# Fitting an antibody to a HicB family protein

The surface this antibody Fv covers combines strands, neighbouring loops and a stretch of helix, with charged and hydrophobic side chains close together. It belongs to a putative RNase H-like HicB family nuclease from bacteria.

Target sequence: MREWEIQIYWSEEDKLYIADIPELKGFFADGKTRTEAIHNAEIVLAEWLEVAREEGIPIPKVKK

Starting Fv: VH: QITLKESGPTLVKPTQTLTLTCTVSGFSLIFYVINWIRQPPGKALEWLGVIYRSGTEKYNAAFMSRLTITKDNSKNQVVLTMNNMDPVDTATYYCARRDNDPGTRALAYWGQGTLVTVSS VL: DIQMTQSPSSLSASVGDRVTITCKASQDISNYLAWYQQKPGKAPKLLIYDATNRQTGVPDRFSGSGYGTDFTFTISSLQPEDIATYFCQQYKSAPETFGQGTKLEIK

Here is the predicted structure of the unmutated complex.
């Protein structure tokens, strides 16, 4: 699986951690803990990639 | 154009299980949070719960023992299931989306609503 | 749960009048408050979010103010199409709760 940078931060409004992958436009995931948010981001990422392939959306290269 | 539409039975007998489907278009459920709200005739709106992008759910404690929210991102559907319906559960049921995440939680987009009547 | 008490429950006013509706929260909700318009048989329409911000496409005559527990919604010059029920919503904490509504009628 490709690895993009994941940024994890707390949302006071939702009382949840947000996982953001800035290189993937519109990608967000969430969880009750940092660990859960990362896990959920991996699940959402698999679905995001499937939608991108079906709709012909370019998938960015992973940066170092 | 962003749309949400509730569908399902309009008449349910007491003790039966209600299943409502919110079908969305113009946005991807992968990236947006969907709320369920109901309005009994002539009364205030009641928030039922929310399903987050990753499928994490939160419920109003008053309903959580009989309420389940699920979604299928590939079908653009969010499903509300409510067990053990009672005549007091008669209401118009709405699904709604906030404008952008992680922004305000105000509900900018609403479905048209579906009236569910619970009677013998 | 945070209770939202709205007043008045109904209001009758003339075209051109200034209309004021208030919501009071049972505890501090900062600015996490929205105002909605609902016409008969229709879904609510978001007018004001975060207490003071107009949603896109909402006319300038609609405004909101307040912070903490006391909030005010104002229609600066009432128009015929403003006949509706108006209500507030807090989203500081779950369960999100709504005011009982103010039914606005034109004389």

Numbering runs sequentially along each chain and follows no antibody scheme. All structures here are computed, and every effect comes from comparing modelled interfaces, not from measurement. Each round mutates the incumbent, the best design so far. The first incumbent is the starting Fv, which has no reliable placement on the target.

## The heavy-chain loops

Round 1 mutates heavy-chain Tyr52 to Trp in CDR-H2, with Asp101 to Glu and Pro102 to Met in CDR-H3. The variant is predicted to bind worse. All three side chains grow, but neither design has a dependable pose, so contacts cannot explain the result.

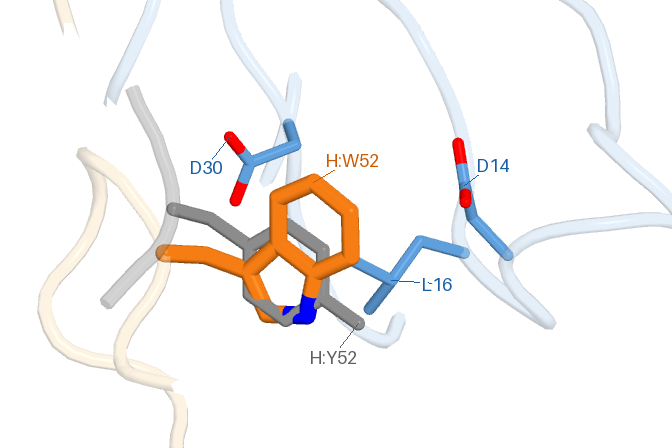
Heavy-chain Tyr52 to Trp, with the old side chain in gray, the new one in orange, and target Asp14, Leu16 and Asp30 in blue. Dashes in these pictures mark polar contacts in a single prediction; the description keeps to bonds found in a majority of the models.

Round 2 changes heavy-chain Ser54 to Thr and Thr56 to Tyr, both in CDR-H2, and predicted affinity decreases. Each position keeps a hydroxyl and gains bulk, while the placement remains uncertain.

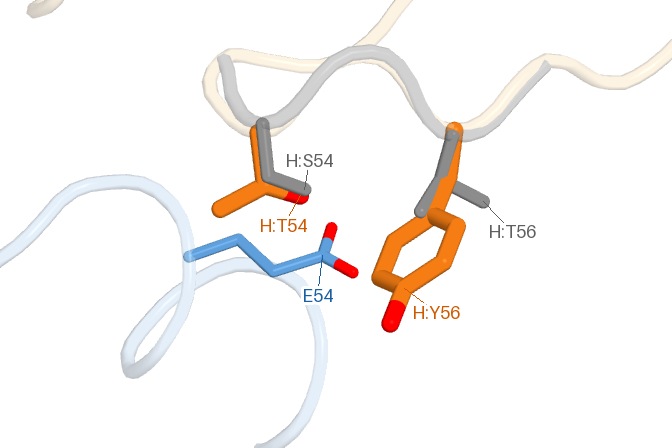
Heavy-chain Ser54 to Thr and Thr56 to Tyr with target Glu54, the old binder overlaid on the new pose.

Round 3 pairs heavy-chain Ile30 to Gln, in CDR-H1, with Arg53 to Tyr, in CDR-H2. The pair is expected to hurt. One mutation makes a hydrophobic position polar and the other trades a charge for a ring, with no trustworthy pose to separate their effects.

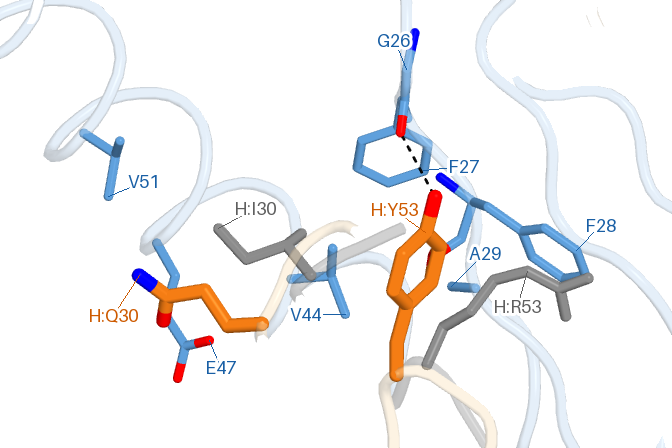
Heavy-chain Ile30 to Gln and Arg53 to Tyr, with target residues including Phe28, Val44, Glu47 and Val51.

Round 4 combines heavy-chain Ser54 to His with Arg98 to Gly and Arg105 to Tyr in CDR-H3. This design is predicted to bind more weakly. CDR-H3 loses two positive charges, which may suit an acidic target poorly, though there is still no settled pose to check.

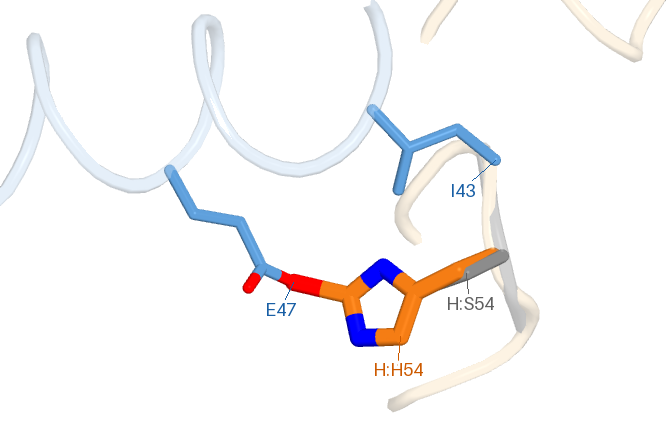
Heavy-chain Ser54 to His with target Ile43 and Glu47, the old binder overlaid on the new pose.

## The target's strand and helix

Round 5 makes heavy-chain Arg53 to Tyr and Lys58 to Arg, both in CDR-H2. The variant is predicted to bind better and becomes the incumbent. A defined pose emerges: Tyr53 rests against target Phe28 and makes a backbone hydrogen bond to target Asp30, on a strand, while Arg58 only grazes target Asp14.

Packing two aromatic rings buries hydrophobic surface, a plausible source of the gain, although neither mutation is tested alone. Tyr53 also appears in round 3, where losing Ile30 may outweigh any benefit.

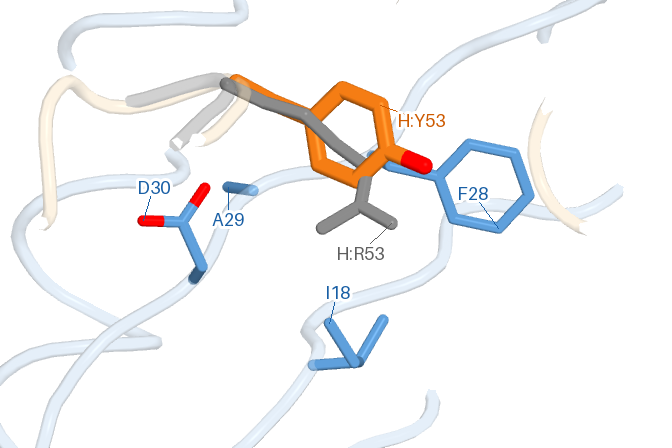
Heavy-chain Arg53 to Tyr with target Ile18, Phe28, Ala29 and Asp30.

Round 6 tests heavy-chain Ile30 to Thr alone, and predicted affinity decreases sharply. Ile30 lies against target Glu47, Trp48 and Val51 on the helix; with Thr, the whole pose becomes uncertain. This patch probably needs a substantial nonpolar side chain, a reading that also fits Gln in round 3.

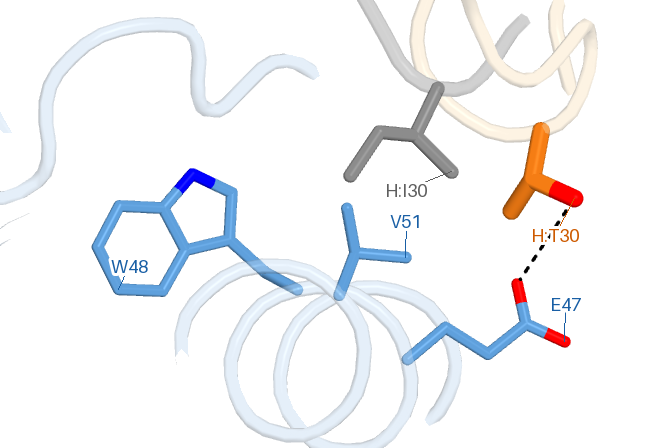
Heavy-chain Ile30 to Thr with target Glu47, Trp48 and Val51.

Round 7 introduces heavy-chain Tyr52 to Trp, Tyr53 to His and Asp101 to Ile. It is predicted to bind worse. In the incumbent, Tyr52 hydrogen-bonds to target Asp14 and nestles against it, Leu16 and Asp30. Tyr53 covers target Phe28, which Asp101 merely brushes. The variant cannot be placed reliably, perhaps because Trp lacks the tyrosine hydroxyl and His offers a smaller, more polar ring.

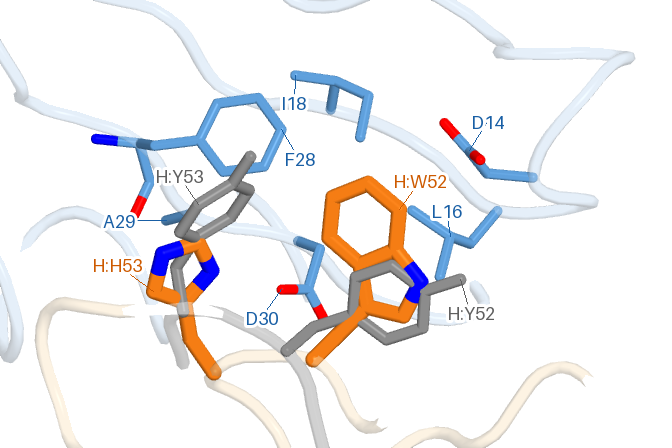
Heavy-chain Tyr52 to Trp and Tyr53 to His, with target residues including Asp14, Leu16, Phe28 and Asp30.

## The target's acidic loop

Round 8 joins heavy-chain Arg105 to Lys with light-chain Ser93 to Asp and Glu96 to Tyr, in CDR-L3. The design is predicted to bind more tightly, and all three mutations carry forward.

Heavy-chain Arg105 hydrogen-bonds to the backbone of target Glu13, whereas Lys leans on Glu13 and forms salt bridges with it and Asp14. The light-chain positions, previously without steady partners, make faint contacts: Asp93 with target Lys15, and Tyr96 with target Glu13. Heavy-chain Ser54 loses its packing against target Asp30. Better charge matching is a reasonable inference, including removal of a glutamate near an acidic loop, but the credit belongs to the set.

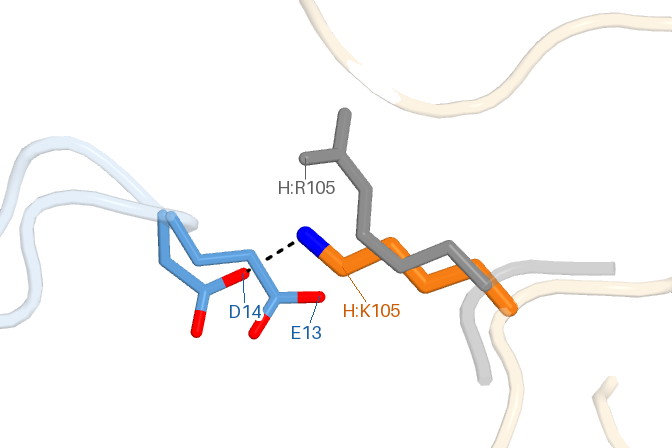
Heavy-chain Arg105 to Lys with target Glu13 and Asp14.

## The hydrophobic patch and the CDR-H2 turn

Round 9 changes heavy-chain Phe31 to Met in CDR-H1, with Glu57 to Lys and Arg58 to Lys in CDR-H2. It is predicted to bind far worse. Phe31 contacts target Gly26, Trp48, Val51 and Ile57, while Met keeps only Trp48 and Ile57, suggesting that a broad ring fills this patch better.

The heavy chain has other losses that could also matter. Position 57 gives up a faint contact with target Lys32. Lys58 retains the hydrogen bond to target Asp14's backbone but no longer packs against Asp14 and Lys15. Thr56 stops packing against target Asp30, and framework Asn73 loses its hydrogen bond to target Glu47.

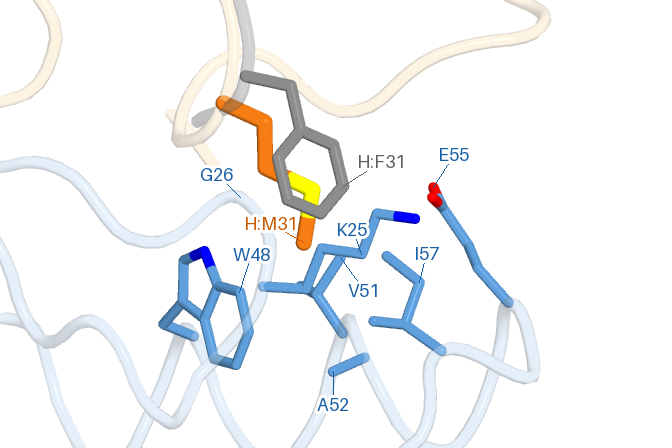
Heavy-chain Phe31 to Met, with target residues including Gly26, Trp48, Val51 and Ile57.

Round 10 makes heavy-chain Tyr52 to Asn and Ser54 to Asn, which is expected to hurt greatly. Ser54 tucks against target Ala29 and Asn40 and hydrogen-bonds with both the backbone and side chain of Asp30. The variant has no dependable pose. Asn may be too short to replace Tyr52 yet too large to replace Ser54.

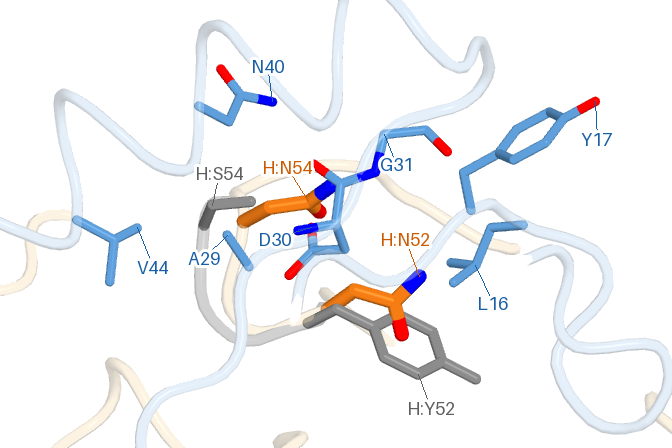
Heavy-chain Tyr52 to Asn and Ser54 to Asn, overlaid on the earlier design's pose, with target residues including Leu16, Ala29, Asp30 and Asn40.

Round 11 tries heavy-chain Ser54 to His and Pro102 to Trp. Predicted affinity decreases steeply. Pro102 sits against target Phe28 and Ser54 hugs the strand, so large rings could crowd either site. With the new pose uncertain, that remains a guess.

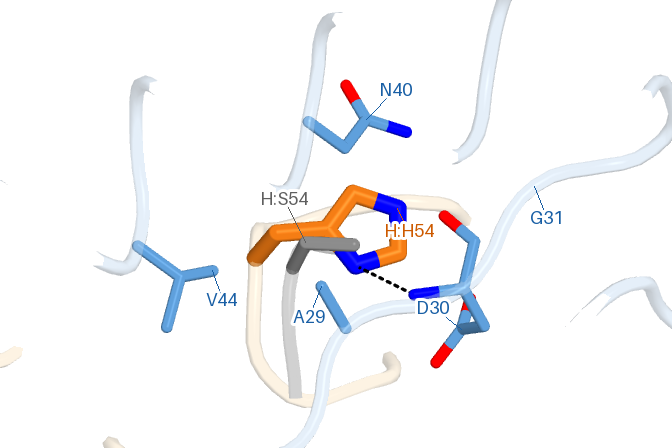
Heavy-chain Ser54 to His with target Ala29, Asp30, Gly31, Asn40 and Val44.

Round 12 returns heavy-chain Tyr53 to Arg and Arg58 to Lys. The variant is predicted to bind much more weakly. The defined pose disappears, including Tyr53's contact with target Phe28 and Arg58's with target Asp14 and Lys15. The round 5 pair thus appears to matter even with the round 8 mutations present.

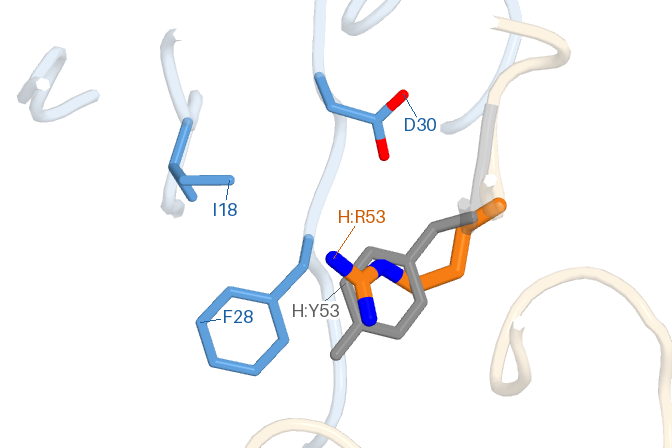
Heavy-chain Tyr53 to Arg with target Ile18, Phe28 and Asp30.

Round 13 mutates heavy-chain Ser54 to Gln and Thr56 to Gln, and is predicted to bind far worse. Both original residues hydrogen-bond with target Asp30, and Thr56 also lies against it, Leu16, Gly31 and Lys32. The variant finds no reliable placement. Gln can form hydrogen bonds too, so its length is a likelier problem than its polarity.

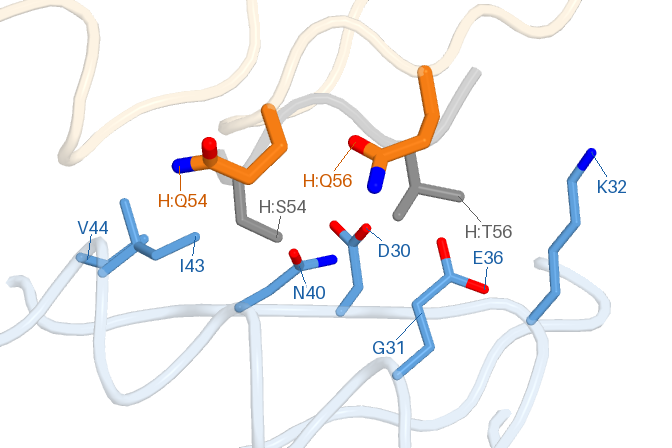
Heavy-chain Ser54 to Gln and Thr56 to Gln, with target residues including Asp30, Gly31, Lys32 and Asn40.

## CDR-H3 and CDR-H2 along the strands

Round 14 changes only heavy-chain Gly103 to Arg, in CDR-H3. Predicted affinity increases greatly, giving a new incumbent. Gly has no steady contact, and Arg just brushes target Tyr9.

Elsewhere in the heavy chain, Ser54 regains packing against target Asp30, while Thr56 loses its packing and backbone hydrogen bond there. Arg58 gains a hydrogen bond to target Glu13's backbone but approaches the like charge of target Lys15. These mixed changes do not explain so large a gain. Replacing glycine might stiffen the loop, or the added charge might suit the acidic target.

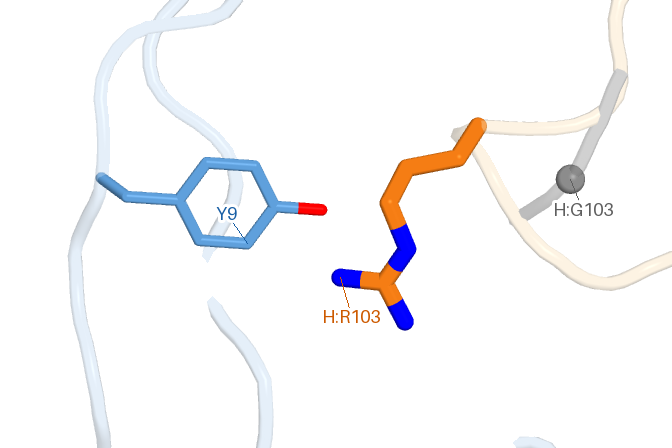
Heavy-chain Gly103 to Arg with target Tyr9, the old binder overlaid on the new pose.

Round 15 makes heavy-chain Tyr53 to Arg and Arg58 to Glu. The pair is expected to hurt badly. As in round 12, the ring against target Phe28 is removed and the pose becomes uncertain. Glu58 would also bring negative charge near target Glu13 and Asp14, so either mutation could contribute.

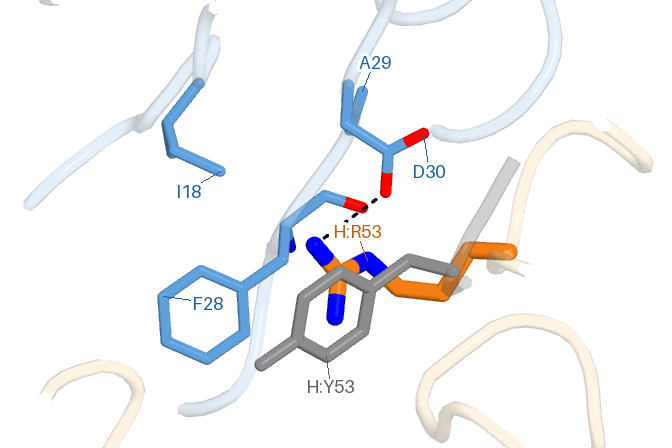
Heavy-chain Tyr53 to Arg with target Ile18, Phe28, Ala29 and Asp30.

## The whole interface

The round 14 design is the best overall, with a confidently modelled interface, and is predicted to bind far better than the start. It carries heavy-chain Arg53 to Tyr, Lys58 to Arg, Gly103 to Arg and Arg105 to Lys, plus light-chain Ser93 to Asp and Glu96 to Tyr.

Final Fv: VH: QITLKESGPTLVKPTQTLTLTCTVSGFSLIFYVINWIRQPPGKALEWLGVIYYSGTERYNAAFMSRLTITKDNSKNQVVLTMNNMDPVDTATYYCARRDNDPRTKALAYWGQGTLVTVSS VL: DIQMTQSPSSLSASVGDRVTITCKASQDISNYLAWYQQKPGKAPKLLIYDATNRQTGVPDRFSGSGYGTDFTFTISSLQPEDIATYFCQQYKDAPYTFGQGTKLEIK

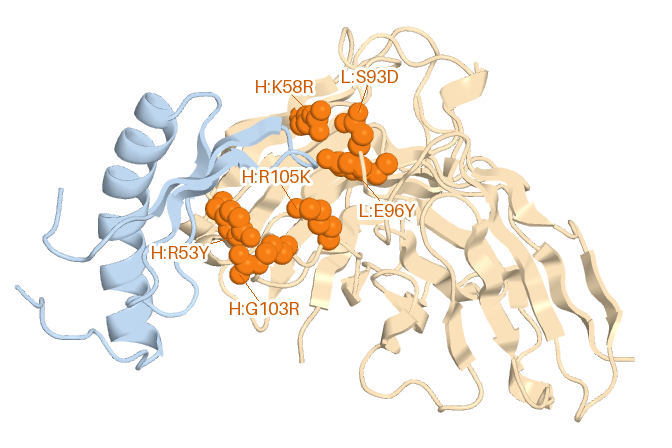
The final complex, with the target pale blue, the binder pale orange and side chains that differ from the start as orange spheres.

The predictions favor nonpolar heavy-chain Ile30 and Phe31 against target Trp48 and Val51. Around target Phe28 and Asp30, they favor aromatic heavy-chain Tyr52 and Tyr53 beside small, hydroxyl-bearing Ser54 and Thr56. At target Glu13 and Asp14, they favor positive partners: heavy-chain Arg58, Arg98 and Lys105, and light-chain Lys92, with light-chain Asp93 pairing with neighbouring target Lys15. Heavy-chain Arg103 is strongly favored, for unclear reasons.

The clearest thing to avoid is a polar residue at heavy-chain position 30. On evidence from combined mutations, the predictions also disfavor enlarging heavy-chain positions 54 and 56, or replacing Phe31, Tyr52, Tyr53 or Arg58.